Biochemist: The target is an MFS transporter, or possibly one domain of it. The site is crowded with arginines, lysine and histidines, interspersed with acids and hydrophobic side chains. How does a binder pair with those charges well enough to repay stripping away their water?

The target sequence is: MAPHYFDPDPAAPSRAATVTLVLPDLHLRLDTDRGVFSPDRVDLGTRILLETVPPPPDRGTLLDLGCGYGPIALTMARRAPHAAVVGVDTNRRALDLARRNAAANGVANASFHAAPAAGNPPQPGSPLAGPFAALWSNPPIRIGKQALHALLAIWLSRLEEGAHAHLVVHKHLGADSLHRWLEETGRPTERVASRAGYRILRTTHHA

The starting minibinder, 73 residues long, is: MRSRDDEEEEERDVREMRELARLEMEQIRRRTRDREARRRIKRNLRDFARDEFREFFPDLSDEDFEELWRGLD

Predicted structure:
């Protein structure tokens, strides 16, 4: 099979790159790899999320859903040094990069885990079981709407009572549809920012 | 039919994208002192921004992107 969709260069080696994430309160130097399907810079939606959202609770367990090479999780960890941050992703090369990036940036309160098989909740007692004091995500919208809703239903249900999730989605990639679905499924949701076409949705968990 | 409000929102979104790119270019200049590395990073940033522009503003042309990007490099 030709490396076309996720690796358009048919002979492409792993290509290490370094990007810098500069936020008003912190700086991270992050190694990335083209095989992770990460951009040569931190994704614009991720940057808008991190520049907009208030610091997470500095306690409990925090979740980065779809953590990639770690920009969201490592930011959460730096902003909440007394919390435990867990990052979850399906891409094992991304998780290895995230672990290396945590070490390289002196972050000790983040750990990175493979997602359960599609459609399955995390195992009881695992680091991914929750409950979570916050969830931040640039979610994998390209898996399709039904799969995205199923994924979010699993993880949002594991928030603590009254806890918030913050999701970044572009208006042309279903942000309004996602907002409506969250409301229709009992999750009060507010658009807390709109910037460069990206919407930041804050949804609140109630049991 | 697109409303005038939709056109104004798109124009604002494009301006905000340019401003975010401008700030990133400034940070690259401040934090990357090696001239060759800085030029390479800026080129990659431009290429990625062009791809985002095409994806999220399909009614605008490559020439519109080039005009937006002029002066940031």
């Amino acid at each position: 099979m030709a490396p076309h969709y996720f690796d358009p260069d048919p002979a492409a080696p792993s290509r290490a790159a370094t990007v810098t994430l500069v936020l008003p309160d912190l700086h991270l130097r992050l190694d990335t790899d083209r095989g992770v399907f990460s951009p040569d810079r931190v994704d614009l939606g991720t940057r808008i999320l991190l520049e907009t959202v208030p610091p997470p609770p500095d306690r409990g367990t925090l979740l980065d859903l779809g953590c990639g090479y770690g920009p969201i999780a490592l930011t959460m960890a730096r902003r909440a040094p007394h919390a435990a941050v867990v990052g979850v992703d399906t891409n094992r090369r991304a998780l290895d990069l995230a672990r290396r990036n945590a070490a390289a940036n002196g972050v000790a309160n983040a750990s990175f885990h493979a997602a359960p098989a599609a459609g399955n909740p995390p195992q009881p007692g695992s680091p991914l079981a929750g409950p979570f004091a916050a969830l931040w995500s640039n979610p994998p919208i390209r898996i399709g709407k039904q799969a995205l809703h199923a994924l979010l239903a699993i993880w949002l249900s594991r928030l603590e009572e009254g806890a918030h999730a913050h999701l970044v989605v572009h208006k042309h990639l279903g942000a309004d549809s996602l907002h409506r679905w969250l409301e229709e499924t009992g999750r009060p949701t507010e658009r807390v920012a709109s910037r460069a076409g990206y919407r930041i949705l804050r949804t609140t968990h109630h049991a | 039919m697109r409303s005038r409000d939709d056109e104004e929102e798109e124009e604002r979104d494009v301006r905000e994208m340019r401003e975010l790119a401008r700030l990133e270019m400034e940070q690259i200049r401040r934090r990357t002192r090696d001239r060759e590395a800085r030029r390479r990073i800026k080129r990659n940033l431009r290429d990625f921004a062009r791809d985002e522009f095409r994806e999220f503003f399909p009614d605008l042309s490559d020439e519109d992107f080039e005009e937006l990007w002029r002066g940031l490099d």

Structural biologist: All the structures and effects here come from computation, not from experiment. The starting design has no reliably predicted position on the target.

Biochemist: The first trial is F48T, in the binder's second helix. What happens?

Structural biologist: Predicted affinity is higher. The binder now settles into place, with T48 against the target's P39 and R41. A small polar side chain may suit this charged loop better than a bulky ring. F48T is carried forward.

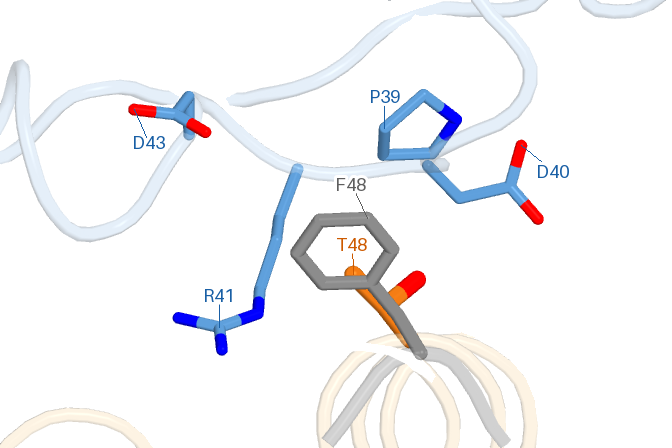
F48T beside target P39, D40, R41 and D43, with the old side chain gray, the new one orange and the target's residues blue. Only one of the repeated predictions is pictured each time, with dashes for its possible hydrogen bonds; the text follows the consensus of the predictions, so the two can differ.

Biochemist: What about E9T in the first helix, with F56L in the second?

Structural biologist: That variant is predicted to bind far worse. Binder E9 forms salt bridges with target K171 and R199, while F56 rests on target H170, L173 and Y198. With a charge and an aromatic ring both gone, no dependable placement remains. Either could be responsible, and neither mutation is kept.

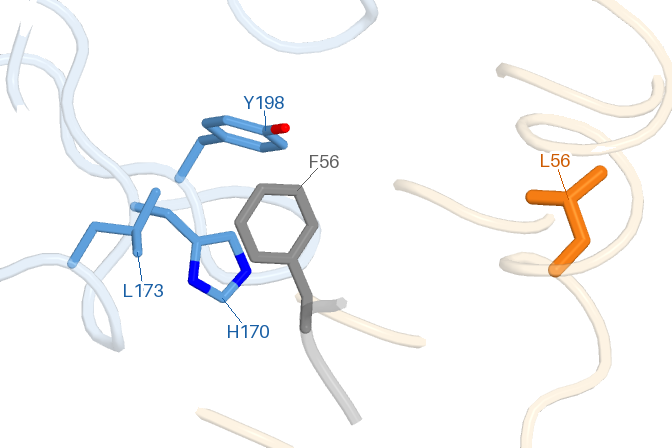
F56L near target H170, L173 and Y198, with the variant laid onto the earlier design's pose.

Biochemist: And E24D, in the first helix?

Structural biologist: It is expected to enhance affinity. E24 lies along target R41 and pairs with its charge, whereas D24 pairs with both R41 and R47. The shorter side chain plausibly holds its carboxylate better between those arginines. Elsewhere, binder I41 replaces binder N44 against target D40, binder E52 is no longer close to the like charge of target D43, and binder E9 loses target K171. E24D joins the best design so far.

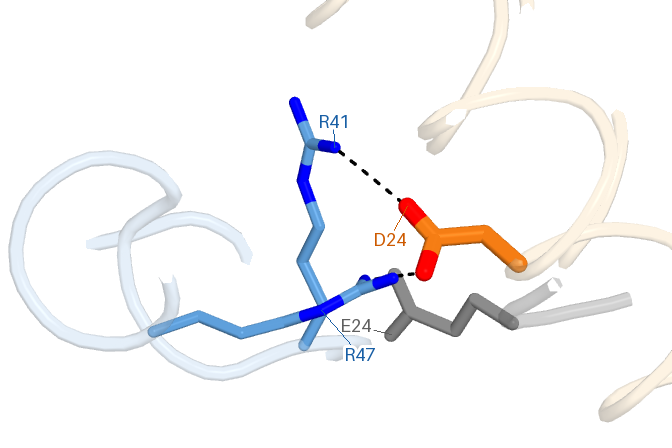
E24D with target R41 and R47.

Biochemist: How does M1G, at the binder's tip, fare with L23E in the first helix?

Structural biologist: The predicted effect is positive. Position 1 makes no lasting contact either way. L23 only grazes target R47, but E23 forms a salt bridge with it, despite approaching the negative E51 of the target. Binder E9 also takes over target K171 from E10. The bridge to R47 is the likelier explanation, though neither mutation appears alone. Both stay.

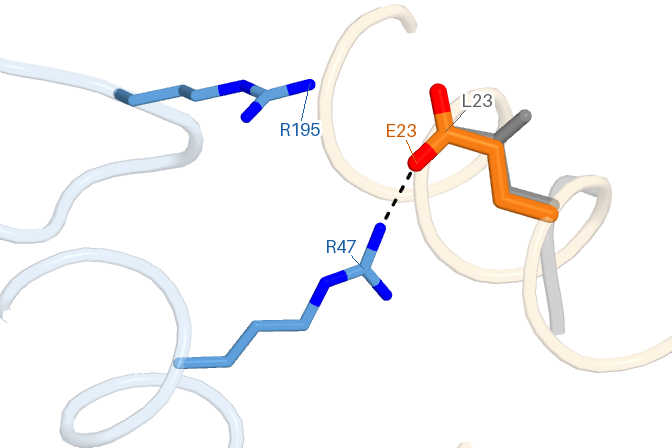
L23E with target R47 and R195.

Biochemist: What do E16Q and A21S do, both in the first helix?

Structural biologist: Predicted affinity is much lower. Binder E16 lies against target R195 and A196 and hydrogen-bonds to the A196 backbone, while A21 has no consistent partner. The variant cannot be placed with confidence. Glutamine keeps the shape but drops the charge, which may matter beside an arginine, though serine's weaker helix preference could contribute. Both are discarded.

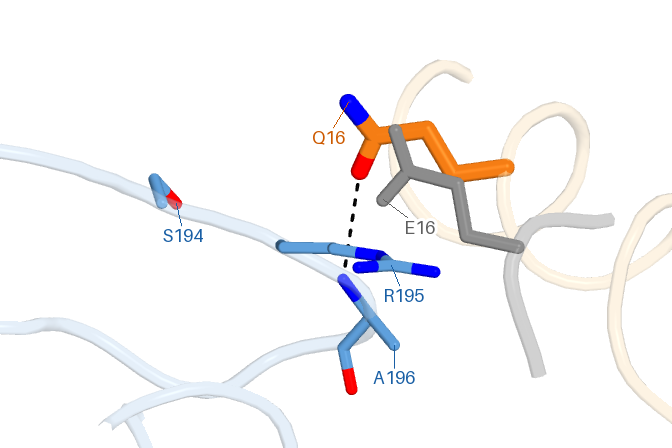
E16Q near target S194, R195 and A196.

Biochemist: And E11R with M17A, in the same helix?

Structural biologist: This is expected to be a much weaker binder. Position 11 stays clear of the target, and position 17 brushes target A196 before and after. Binder E10 even gains a salt bridge to target K171 and a hydrogen bond to H172. The contacts do not explain the loss, and the pair is dropped.

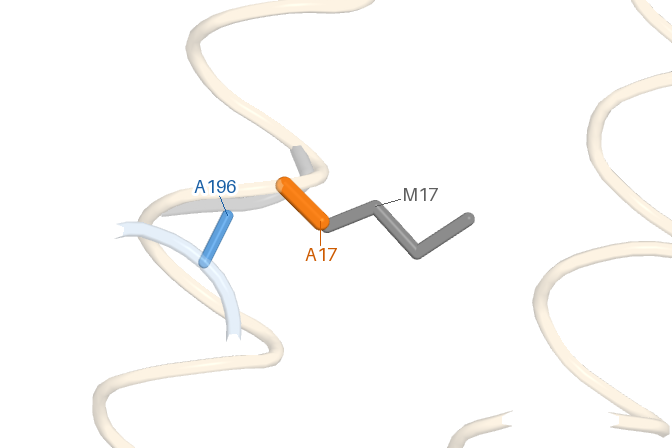
M17A beside target A196.

Biochemist: What if E16Q is combined with F56L?

Structural biologist: The pair is expected to reduce affinity sharply. Binder E16 engages target R195 and A196, and F56 sits on target H170, L173 and Y198, its backbone hydrogen-bonded to H172. With both changed, the placement becomes uncertain. Each has now appeared only alongside other mutations, so neither can be singled out. The best design so far stands.

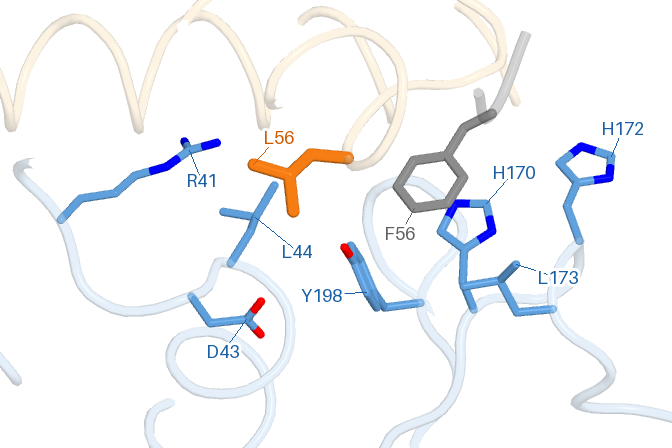
F56L near target H170, H172, L173 and Y198, with the variant laid onto the earlier design's pose.

Biochemist: How about D24W, with I41V in the second helix?

Structural biologist: It is predicted to bind much worse. Binder D24 bridges target R41 and R47, and binder I41 leans on target D40. The variant has no trustworthy bound arrangement. Replacing a small acid with a large neutral ring between arginines seems more disruptive than trimming isoleucine to valine, but that is an inference. Neither is retained.

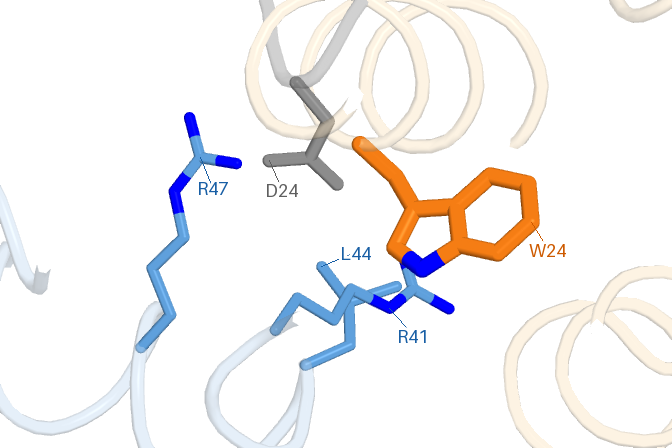
D24W near target R41, L44 and R47, with the variant laid onto the earlier design's pose.

Biochemist: What comes of E9D and L20H, both in the first helix?

Structural biologist: The predicted effect is strongly negative. Binder E9 reaches target K171 and R199, and L20 nestles against target L44, I48 and R195. After the mutations, the model cannot settle on a position. Aspartate may fall short of its partners, or polar histidine may fit poorly on that greasy patch. Both are rejected.

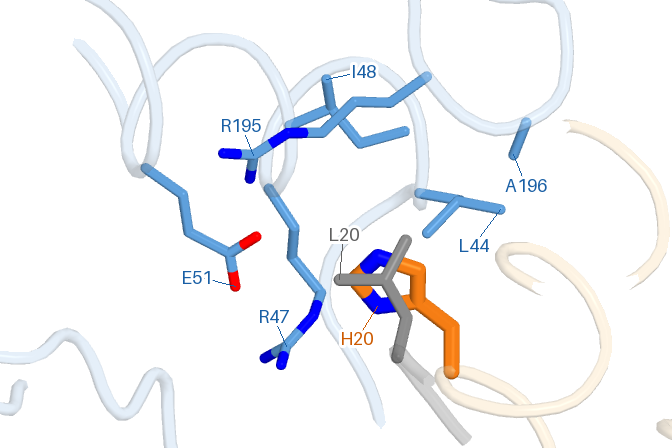
L20H among target L44, R47, I48, E51, R195 and A196.

Biochemist: And E7R, in the first helix, together with F56L?

Structural biologist: This is expected to be a stronger binder. Position 7 has no regular contact before or after. L56 still lies on target H170, L173 and Y198, although the backbone hydrogen bond to H172 goes. Binder E10 takes target K171 from E9 and hydrogen-bonds to H172, and binder E55 meets target L173. Binder N44 and L45 let go of target D40.

So leucine can fill this patch, which suggests the earlier losses with F56L depend on the accompanying mutations or the surrounding sequence. The gain cannot be assigned to either mutation, and both enter the best design so far.

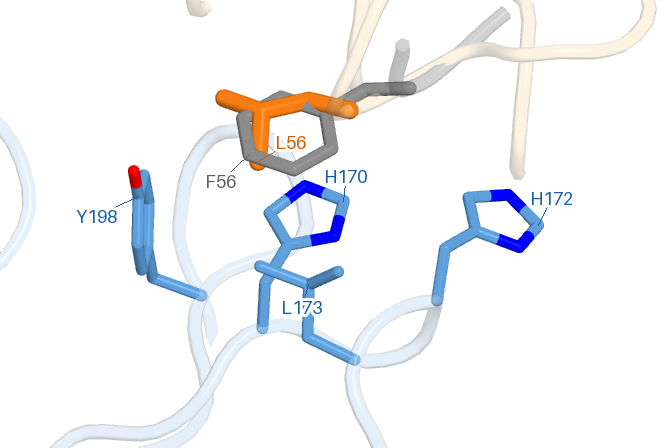
F56L with target H170, H172, L173 and Y198.

Biochemist: What does A37E do in the second helix?

Structural biologist: Predicted affinity is essentially unchanged. Neither alanine nor glutamate engages the target, so an added acid apparently offers little without a partner. It is not kept.

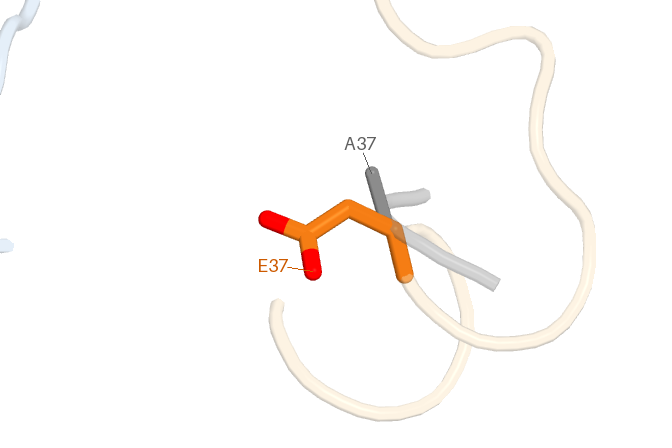
A37E, with no target residue close enough to be drawn.

Biochemist: And M17A by itself?

Structural biologist: It is expected to reduce affinity greatly. Binder M17 lightly touches target L44 and A196, while alanine grazes only A196. The binder shifts: its E16 comes off target R195, its L56 leaves L173, and its E23 moves away from E51. Methionine may brace the binder's fold or its seating more than those light contacts suggest, which could also account for the loss with E11R. M17 stays.

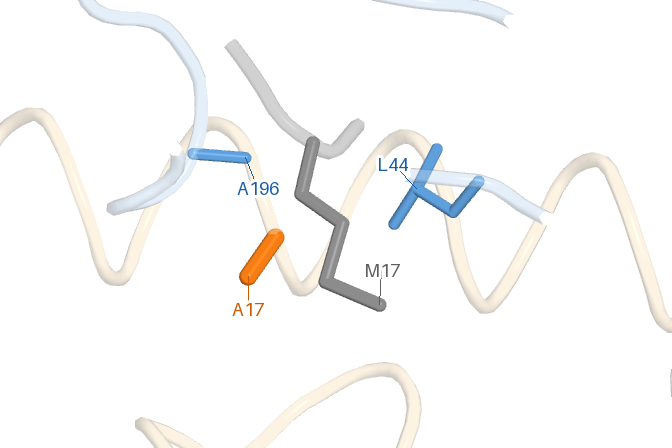
M17A near target L44 and A196.

Biochemist: What about A21S, with E52D in the second helix?

Structural biologist: Predicted affinity is far lower. Binder A21 has no fixed partner, while E52 forms a salt bridge with target R41, close to the acidic D43. No convincing placement emerges for the variant. Aspartate may be too short for that bridge, but A21S is present in an earlier loss too. Both are set aside.

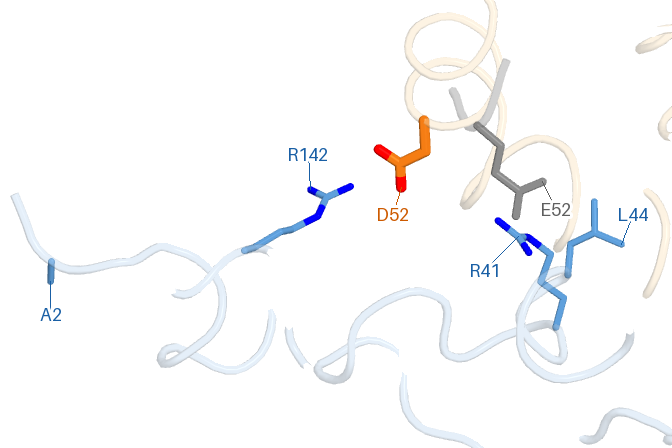
E52D near target R41, L44 and R142.

Biochemist: How does E16Q fare with F65R, in the third helix?

Structural biologist: That design is predicted to bind worse. Q16 keeps the contact and backbone hydrogen bond with target A196 but loses R195. Position 65 stays off the target either way. Binder D13 loses its hydrogen bond to the target's G197 backbone, E55 leaves L173, and E23 moves away from E51. Binder E10 and F57 gain contact with target H172, and L45 with D40. Every trial containing E16Q points toward a need for the charge, though here arginine could also disturb the binder's fold. Neither is carried forward.

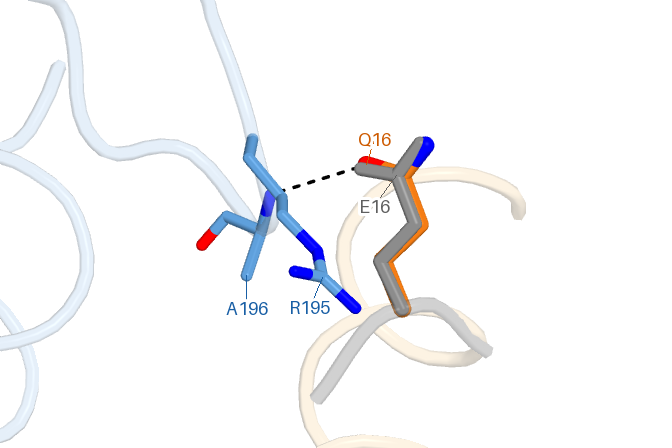
E16Q with target R195 and A196.

Biochemist: And M17A with I41R?

Structural biologist: The predicted effect is severely negative. Binder M17 skims target L44 and A196, binder I41 skims target D40, and the variant has no secure position. M17A is costly even alone, so this says little about arginine at the binder's position 41. Both are dropped.

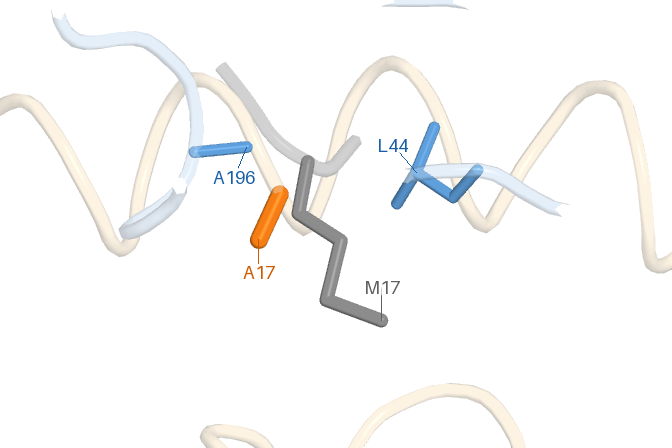
M17A beside target L44 and A196.

Biochemist: What happens when I41R accompanies E52D?

Structural biologist: This is expected to be a far weaker binder. The starting contacts are binder I41 brushing target D40 and binder E52 pairing with target R41, and again the variant cannot be reliably placed. An arginine might pair with D40, but it also brings positive charge toward an arginine-rich surface, while the shorter acid may miss its partner. The causes cannot be separated, and neither mutation is kept.

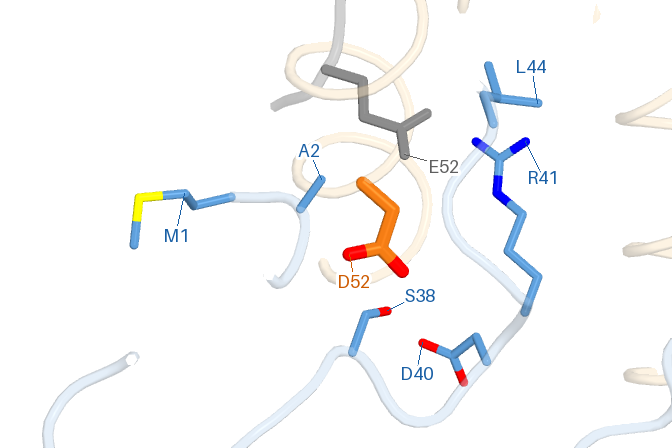
E52D near target S38, D40, R41 and L44, with the variant laid onto the earlier design's pose.

Biochemist: Which design comes out best overall?

Structural biologist: The one carrying M1G, E7R, L23E, E24D, F48T and F56L. It is predicted to bind far better than the start, with a confidently modelled interface.

Its sequence is: GRSRDDREEEERDVREMRELAREDMEQIRRRTRDREARRRIKRNLRDTARDEFRELFPDLSDEDFEELWRGLD

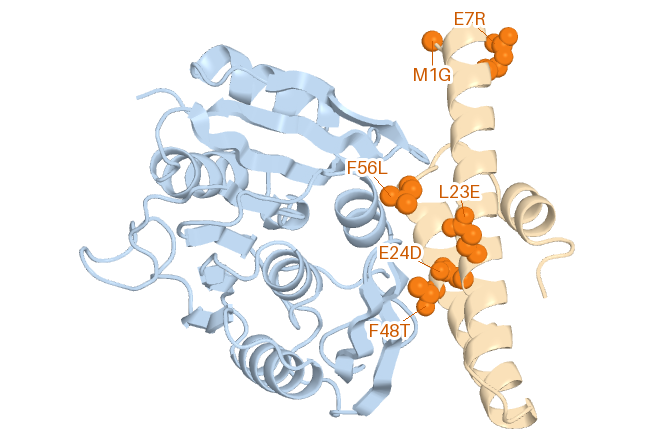
The whole final complex, with the target pale blue, the binder pale orange and the side chains that differ from the start as orange spheres.

Biochemist: So what does this target want from a binder?

Structural biologist: The predictions favor acids placed to meet its positive charges. On the binder's first helix, E9 pairs with target R199, E10 and D13 with K171, E23 with R47, and the short D24 with R41 and R47, while E16 lies along R195 and bonds to the A196 backbone. On the second helix, E52 pairs with target R41 and E55 with R142.

They also favor hydrophobic side chains among those acids: binder L20 on target L44 and I48, L56 on H170, L173 and Y198, and methionine at position 17. Binder position 48 suits a small polar threonine, which in the final model hydrogen-bonds to target D40.

They argue against phenylalanine at binder position 48 and alanine at 17. Less certainly, because those mutations come in pairs, they discourage removing the charge at 9, 16 or 24, shortening the acid at 9 or 52, and placing histidine at 20, serine at 21 or arginine at 41.